# Mutating an antibody Fv against UPF0215 protein NEQ431

The site on UPF0215 protein NEQ431 from Nanoarchaeum equitans posed a mixed chemical problem. A binder had to satisfy two neighboring aspartates, pair with loop backbone and cover hydrophobic side chains, all among lysines and arginines.

Target sequence: MKKFARFIGIDDGYFVRNVHKKTKLIGAITKHTILDGVLSREITIDGDDVSEKIIDMIKNSNHYYQIRGIILYGITFAGFNIADVELIYKNLGLPIIIVMERPPKDIFYKAIEKYKPNGIELIKKAGPIYKTKTPFGYTYYQVYGIDKDTASNIINNLAIVSKIPEPARVAHMIARGVTKGDSSKPRAGGDSNPGPAG

Starting Fv: VH: QVQLQESGPGLVKPSETLSLTCTVSGFSISDYYVHWVRQAPGKGLEWLGVIYYSGETDYNTPFTSRLTISVDTSKNQFSLKLSSVTAADTAVYYCARDETVKEYGSGYVWEGYFDYWGQGTLVTVSS VL: EIVLTQSPDFQSVTPKEKVTITCRASQSIGSYIHWYQQKPDQSPKLLIKYASESFSGIPSRFSGSGSGTDFTLTINSLEAEDAATYYCQQSNYWPYTFGQGTKLEIK

Predicted starting complex, target first:
């Protein structure tokens, strides 16, 4: 990976289902691991607009031609608003890496079948889940428009304080900070997100 | 301080409805699912069902016809009703919380473990 | 539904010994297994989450391992206060299910 490559990490903000209609979608652009820009849109809770909002947010940014790849923090946003990686790739020409702390539970797939059945095909497009060892534990990921070994190298070069690469980690913090008022998650006993920082 | 507290009658007659309340404090109910678990005397733990604060539920299959779990968000109270009880429904009943979390994004998911439990309440089904 | 079979059902143990409790799932549950300790007349207490992650405040003598269908809870150097019943619980599938329990007593 080039030392100065730009990546955009994407995550959604806090919401309460059946109270909020929309939440924030945050793009964090890093030059390597240093934050270089922040983009935002709103997306519909349990809606169908996240793919178009990702495309619009990136395509209309001053960073578009410098971004080398997209790092999605999961495939679902604002509940069951599910990213169409094929559509995003076709419109932006950028490789996509989906990162997660753990493989989804069967309960998650059952919930999609029950509440968002047309989302099954979108999940299927993202392909198999791989894992890669980082200094902070195993990171699980999927790829679109990039081979798994190149994606593994990108993850390891960008995972500097946790097993989640900096663009996605920072997008998560900003999204939570602007929607809940504090980027910290209340202590619930154990955390799947921050790896060892020191 | 996180607290869950079960309350309700300790004695219920056969064929009647068992009714319990779980009152919670020290956390935002919108960030958690509340589950009900019971334990018959000298026996293991049995999961009954779950409710999200907005009213969605999932019930264990044997109980789907008899069990109702509900929430009163203005009182931070979760309720369990089990109809047509028999001696087999004699148990200690617990409520327990399970955090909603980002898994595979912002999907409809739970942590899957119970970090805090109520102290439990014994309900005896007897004539 | 997922059946969790614990072994042994009961064990009488000497303090300072290493104790191993197993939990076998009827089909793969990934790492979505959690371990609880229950002392007489008390609520269950979470020890290990996600097969191997220690819950906050749990003594380091408790550890967990495994993935797929075979899981273990290990107590290194048992203490008298560890006399309790131990349960595994899976969260990969509805309904959540518990193992039948393993009772540990002190000799």
């Amino acid at each position: 990976m080039k030392k100065f490559a730009r990546f955009i990490g994407i995550d959604d903000g806090y919401f309460v289902r059946n109270v909020h209609k929309k939440t924030k979608l945050i793009g964090a652009i890093t030059k390597h691991t240093i934050l270089d820009g922040v983009l935002s849109r709103e997306i519909t809770i349990d809606g169908d607009d996240v793919s178009e909002k990702i495309i619009d947010m990136i395509k209309n940014s001053n960073h578009y031609y410098q971004i080398r790849g997209i790092i999605l923090y999961g495939i679902t946003f604002a509940g069951f608003n599910i990213a169409d990686v094929e559509l995003i790739y076709k419109n932006l020409g950028l490789p996509i890496i989906i990162v997660m702390e753990r493989p989804p539970k069967d309960i998650f797939y059952k919930a999609i079948e029950k509440y968002k059945p047309n989302g099954i095909e979108l999940i299927k497009k993202a392909g198999p889940i791989y894992k890669t060892k980082t200094p902070f534990g195993y990171t699980y990921y999927q790829v679109y428009g990039i081979d798994k070994d190149t994606a593994s190298n990108i993850i390891n070069n960008l995972a500097i304080v946790s097993k989640i690469p900096e663009p996605a980690r920072v997008a998560h913090m900003i999204a939570r900070g602007v929607t809940k008022g504090d980027s910290s998650k209340p202590r619930a006993g154990g955390d799947s997100n921050p790896g060892p920082a020191g | 301080q996180v607290q869950l507290q079960e309350s309700g009658p300790g004695l219920v007659k056969p064929s009647e409805t068992l009714s319990l309340t779980c009152t919670v404090s020290g956390f935002s109910i919108s960030d958690y699912y509340v589950h009900w678990v019971r334990q018959a005397p000298g026996k293991g733990l049995e999961w009954l069902g779950v409710i999200y604060y907005s009213g969605e539920t999932d019930y264990n299959t044997p109980f789907t016809s008899r069990l109702t779990i509900s929430v009163d968000t203005s009182k931070n109270q979760f309720s369990l009703k089990l109809s047509s009880v028999t001696a087999a429904d004699t148990a200690v009943y617990y409520c327990a919380r399970d955090e909603t979390v980002k898994e595979y994004g912002s999907g409809y998911v739970w942590e899957g473990y119970f970090d805090y439990w109520g102290q439990g309440t014994l309900v005896t089904v007897s004539s | 539904e997922i059946v969790l079979t614990q072994s042994p059902d009961f064990q009488s143990v000497t303090p300072k010994e290493k104790v191993t409790i197993t939990c076998r799932a009827s089909q793969s549950i990934g790492s979505y297994i959690h371990w609880y300790q229950q002392k007489p007349d008390q609520s269950p207490k979470l020890l290990i989450k996600y097969a191997s992650e220690s819950f906050s405040g749990i003594p380091s003598r408790f550890s967990g391992s495994g993935s797929g269908t075979d899981f273990t809870l290990t107590i290194n150097s048992l203490e008298a206060e560890d006399a309790a019943t131990y349960y595994c619980q899976q969260s990969n599938y509805w309904p959540y299910t518990f193992g039948q329990g393993t009772k540990l007593e002190i000799k």

Residues of the binder's heavy chain (HC) and light chain (LC) were numbered sequentially along each chain. All structures and changes in binding came from computational prediction, and none was measured experimentally.

In the starting model, CDR-H3 dominated the interface. HC K102 formed salt bridges with target D11 and D12, while HC Y104 lay against target M100, P104 and F108. The LC covered the stretch from target R102 to I107. Each candidate was compared with the parent sequence, meaning the best design up to that point.

## HC I29→L + E56→S

HC I29→L + E56→S was predicted to impair binding, with some uncertainty, and was not retained. HC position 29 made no lasting target contact with either side chain. HC E56 had grazed target R17, whereas the smaller serine rested against target Y115. Lost CDR-H3 packing with target F15 and K105 may have outweighed that gain.

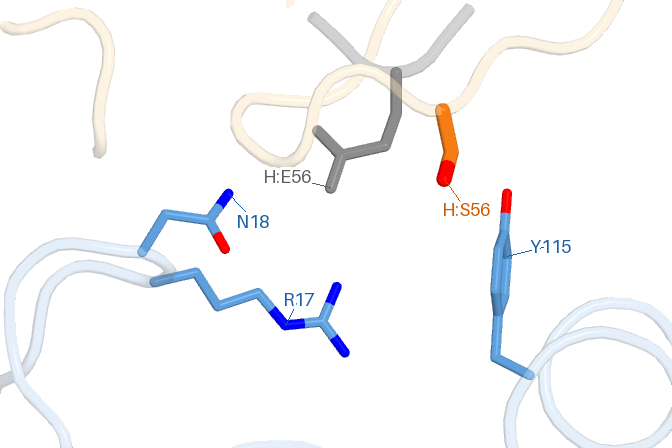
HC E56→S is shown with the old side chain in gray, the new one in orange and target R17, N18 and Y115 in blue. These views use one predicted model apiece and draw its polar contacts as dashes; only those that persist from model to model count as bonds in the text.

## HC S54→E

HC S54→E left predicted binding essentially unchanged, so the parent sequence stayed. The longer glutamate hydrogen-bonded to and lay against target N18, which serine had scarcely reached. However, HC S106 lost contact with target F15 and A78, possibly canceling the benefit.

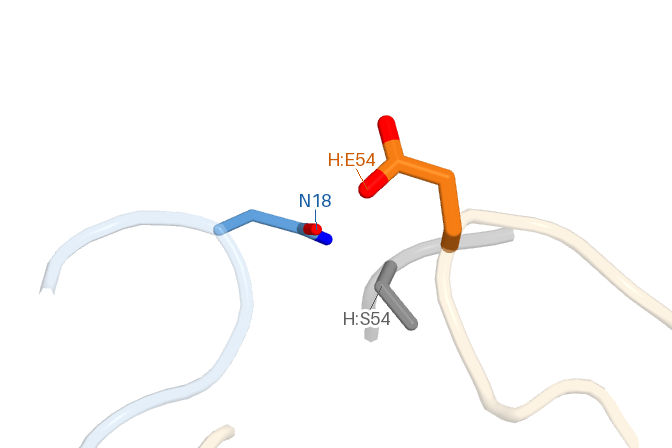
HC S54→E is shown beside target N18, with the old binder superposed on the new pose.

## HC T100→V + HC V101→T + LC Y93→S

HC T100→V + HC V101→T + LC Y93→S was predicted to stabilize the complex and became the parent sequence. Neither new HC residue held a target contact, and the LC serine only brushed target D106 and I107, where tyrosine had packed against D106. The binder repositioned, letting HC K102 hydrogen-bond to the target D12 backbone and HC V109 meet target K105. The benefit therefore seemed indirect, and this candidate alone could not assign it to one mutation.

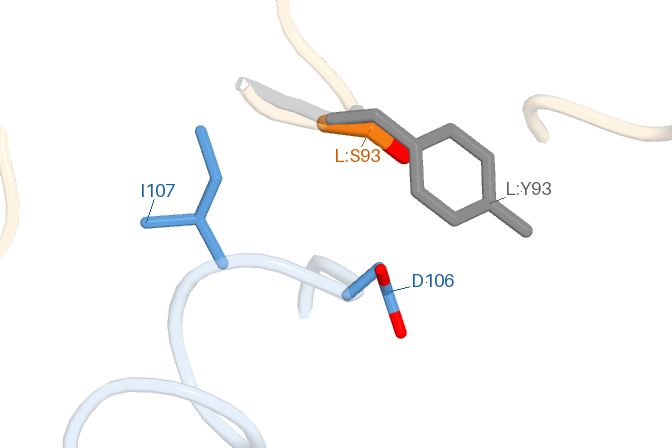
LC Y93→S is shown with target D106 and I107.

## HC S54→T + E56→D

HC S54→T + E56→D was predicted to be neutral and was set aside. HC T54 remained at the fringe of target R17 and N18. HC D56 packed against and hydrogen-bonded to target Y115, whereas the glutamate had lacked a stable partner. Loss of the bond between HC K102 and the target D12 backbone may have offset this.

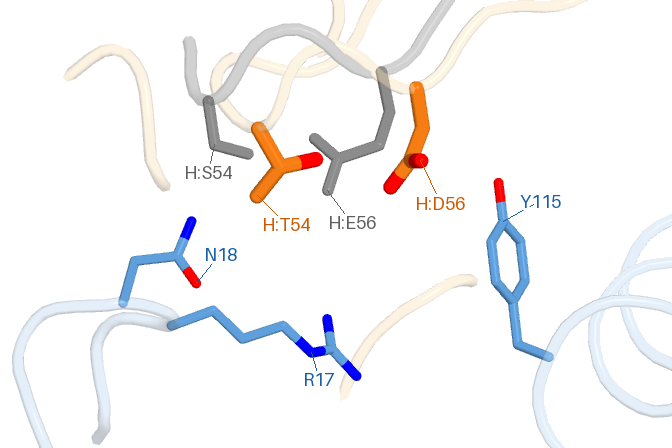
HC S54→T + E56→D is shown with target R17, N18 and Y115.

## HC V109→Q

With HC V109→Q, predicted stability hardly moved, and valine was kept. The polar glutamine gave up valine's packing against target K105 and F108. In the altered pose, HC E99 gained a salt bridge to target R187 while HC D31 lost its bridge to target K180, suggesting a roughly even exchange.

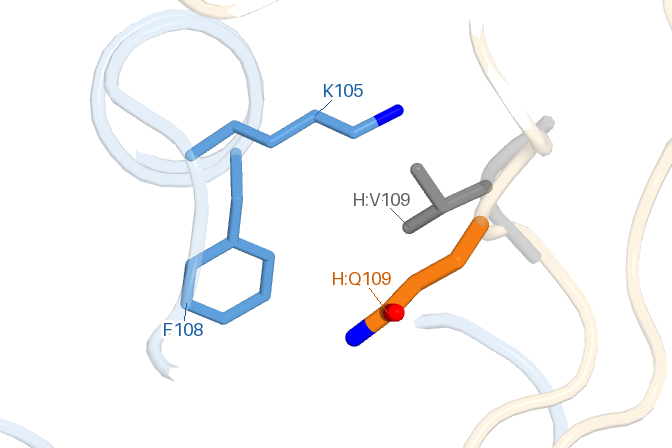
HC V109→Q is shown with target K105 and F108.

## HC Y53→W + Y108→W + V109→I

HC Y53→W + Y108→W + V109→I was predicted to destabilize the complex slightly and was dropped. HC W53 preserved the tyrosine's contacts with target V16 and R17. As the binder moved, HC W108 left target R17 to hydrogen-bond with target D12 and the G13 backbone. HC I109 disengaged, and HC K102 and Y104 lost hydrogen bonds to target D12 and T76, so the new contacts apparently came at the expense of established ones.

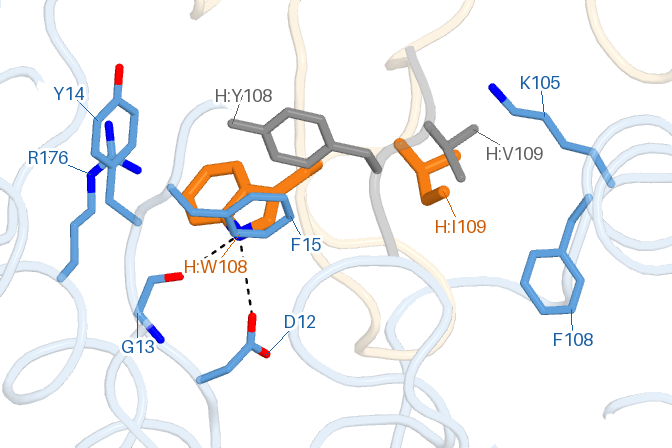
HC Y108→W + V109→I is shown with target residues including D12, G13, K105 and F108.

## HC F27→G + E56→S + V109→I

A slight impairment of binding was predicted for HC F27→G + E56→S + V109→I, leaving the parent sequence in place. HC positions 27 and 56 had no persistent target contact before or after. The pose changed, and HC I109 lacked valine's contacts with target K105 and F108. Replacing an aromatic ring with glycine may also have loosened CDR-H1.

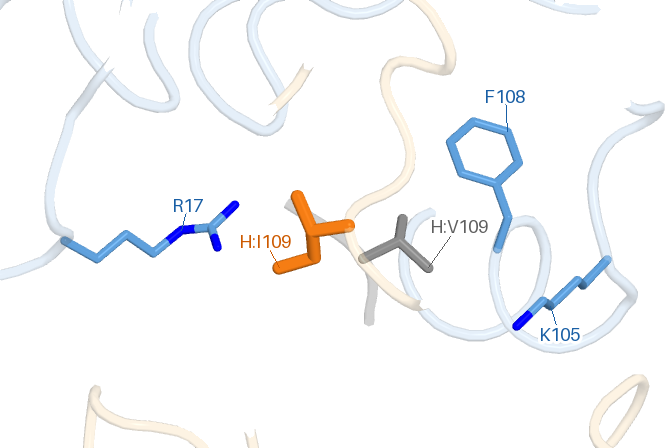
HC V109→I is shown with target R17, K105 and F108.

## HC Y53→W + Y108→W

HC Y53→W + Y108→W was predicted to impair binding slightly and was not adopted. HC W53 reached target V19 but lost the hydrogen bond to the target R17 backbone. HC W108 covered target F80 and Y115 as well as R17. This added packing may not have repaid the loss of the salt bridge and hydrogen bond from HC K102 to target D12.

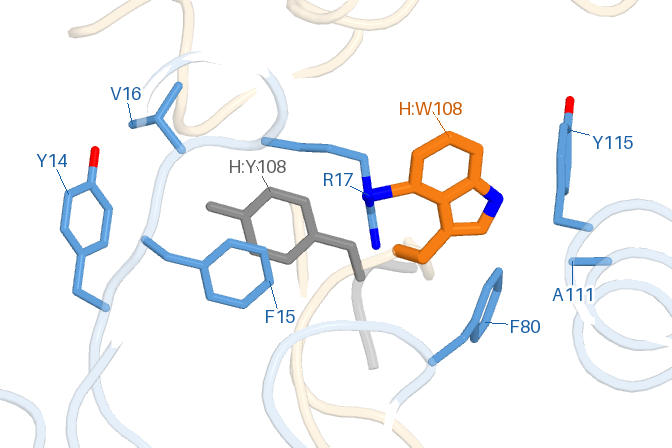
HC Y108→W is shown with target residues including R17, F80 and Y115.

## HC S30→T + V109→I

HC S30→T + V109→I was predicted to improve binding slightly and was carried forward. Each side chain grew by one carbon and kept its partners: target V16 for HC T30, and target K105 and F108 for HC I109. HC E103 also regained a salt bridge to target K105. Unlike in earlier candidates, the isoleucine stayed engaged, so fuller packing was plausible, although neither mutation was tested alone.

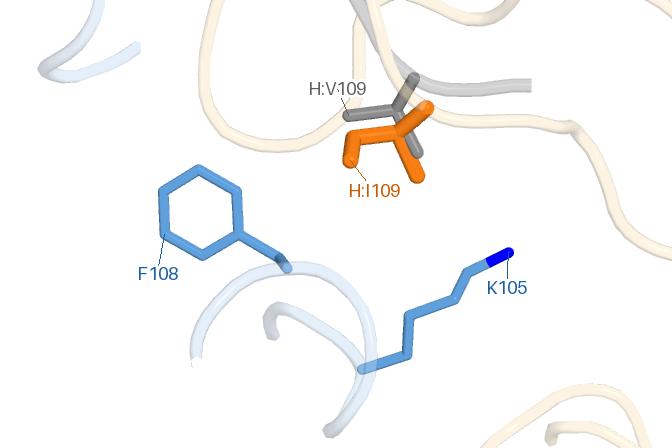
HC V109→I is shown beside target K105 and F108.

## HC T30→S + E56→D + Y108→W

HC T30→S + E56→D + Y108→W probably destabilized the modelled complex and was discarded. HC S30 only skimmed target V16, while HC D56 gained a hydrogen bond to target Y115. HC W108 kept the tyrosine's hydrogen bond to target D46 but not the one to R17. Salt bridges from HC D31 and E99 to target K180 and K185 also disappeared, which may have contributed.

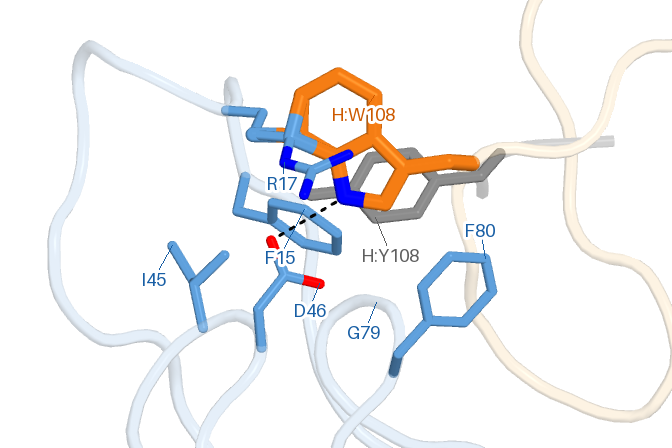
HC Y108→W is shown with target residues including R17, D46 and F80.

## HC V100→T

The reversion HC V100→T was predicted to be likely to impair binding, so valine remained. Neither residue contacted the target consistently, yet the binder shifted and HC K102 lost its salt bridges to target D11 and D12. Threonine resembles valine in shape but carries a hydroxyl, suggesting that a nonpolar residue here helped position CDR-H3.

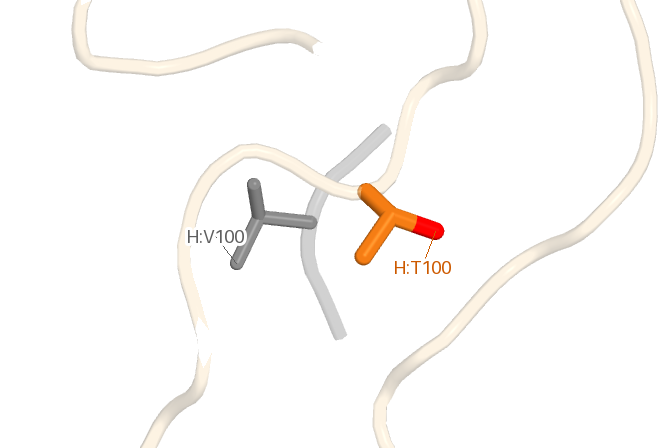
HC V100→T is shown with no target residue near enough to draw.

## HC T30→S + V100→T

HC T30→S + V100→T was also predicted, with some doubt, to destabilize the complex and was not kept. HC S30 stayed against target V16 and added a hydrogen bond to target Y14, while HC T100 made marginal contact with target K185. CDR-H3 lost salt bridges to target K105 and K185 and a backbone hydrogen bond to T76, again consistent with valine supporting the loop.

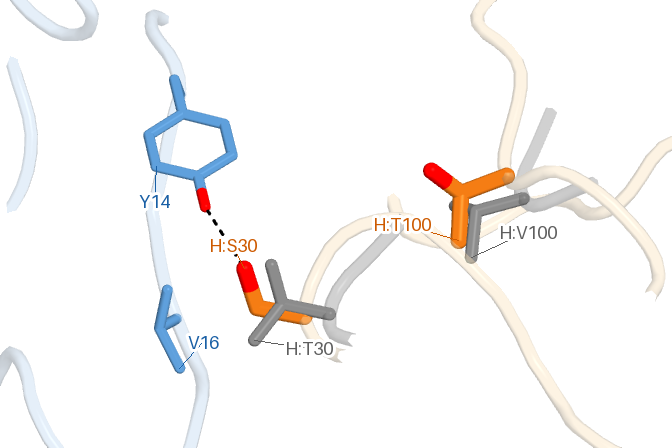
HC T30→S + V100→T is shown with target Y14 and V16.

## HC V50→Y + Y108→W

HC V50→Y + Y108→W was predicted to improve binding and became the parent sequence. HC position 50 had no sustained target contact in either form. HC W108 stayed against target R17, G79 and F80 without the tyrosine's hydrogen bonds, and HC E56 gained a salt bridge to target R17. Because earlier candidates with HC W108 had fared worse, HC Y50 may have helped seat the larger ring, but the contacts did not establish this.

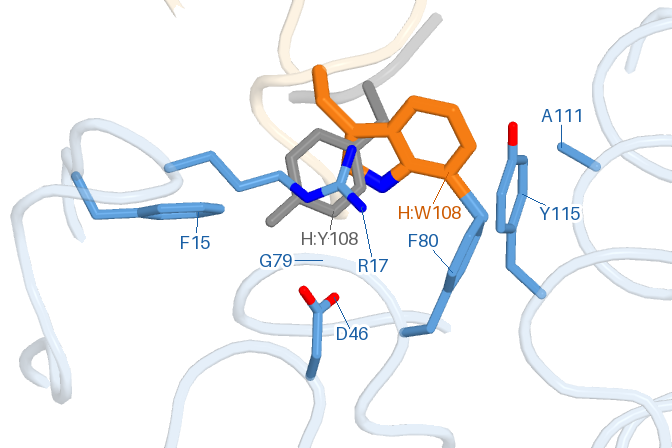
HC Y108→W is shown with target residues including R17, G79 and F80.

## HC G105→F

HC G105→F was predicted to destabilize the complex severely and was rejected. The glycine had sat lightly against target D12, Y73 and the T76 to G79 loop. Phenylalanine instead met target F80, F108 and A111, in a displaced pose that broke CDR-H1 and CDR-H2 contacts with target Y14, V16 and R17. The original position probably had no room for a ring.

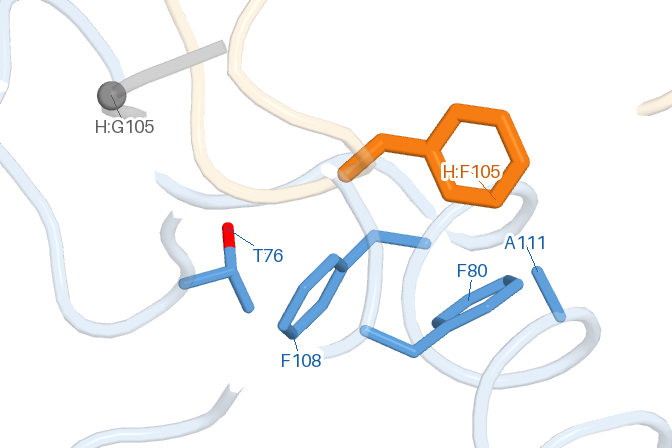
HC G105→F is shown with target T76, F80, F108 and A111, with the old binder superposed on the new pose.

## The final design and the preferences of the site

The best design carried HC S30→T + V50→Y + T100→V + V101→T + Y108→W + V109→I together with LC Y93→S. It was predicted to bind far better than the starting Fv, and its interface was modelled with confidence.

Final sequence: VH: QVQLQESGPGLVKPSETLSLTCTVSGFSITDYYVHWVRQAPGKGLEWLGYIYYSGETDYNTPFTSRLTISVDTSKNQFSLKLSSVTAADTAVYYCARDEVTKEYGSGWIWEGYFDYWGQGTLVTVSS VL: EIVLTQSPDFQSVTPKEKVTITCRASQSIGSYIHWYQQKPDQSPKLLIKYASESFSGIPSRFSGSGSGTDFTLTINSLEAEDAATYYCQQSNSWPYTFGQGTKLEIK

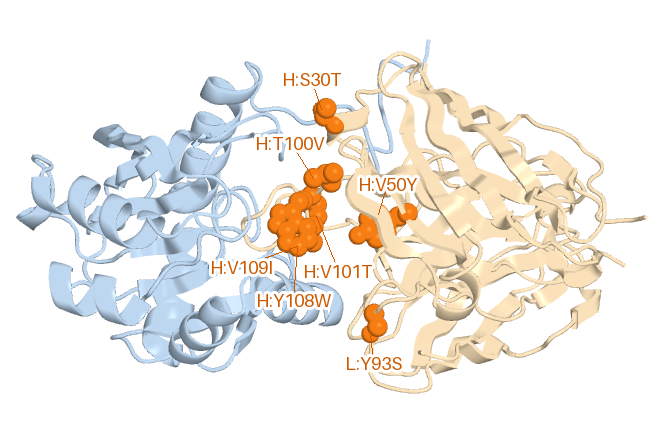
The final complex is shown with the target in pale blue, the binder in pale orange and side chains that differ from the start as orange spheres.

The predictions favored a CDR-H3 that offered a positive charge to target D11 and D12 (HC K102) and an aromatic ring to target M100, P104 and F108 (HC Y104). Hydrophobic side chains covered target F80 (HC W108), F108 (HC I109) and I107 (HC W110, LC W94 and LC Y96). Around this core, HC T30 and Y53 met target V16, and acidic residues paired with target K180 (HC D31), R17 (HC E56) and R102 (HC E103 and LC E53). Many of these positions were never varied, so their roles were inferred from modelled contacts alone.

The predictions also favored nonpolar valine at HC 100 and glycine at HC 105, and favored tryptophan at HC 108 only in the candidate that also carried HC Y50. They argued against bulk at HC 105, and against adding peripheral contacts at the cost of the salt bridges and backbone hydrogen bonds of CDR-H3.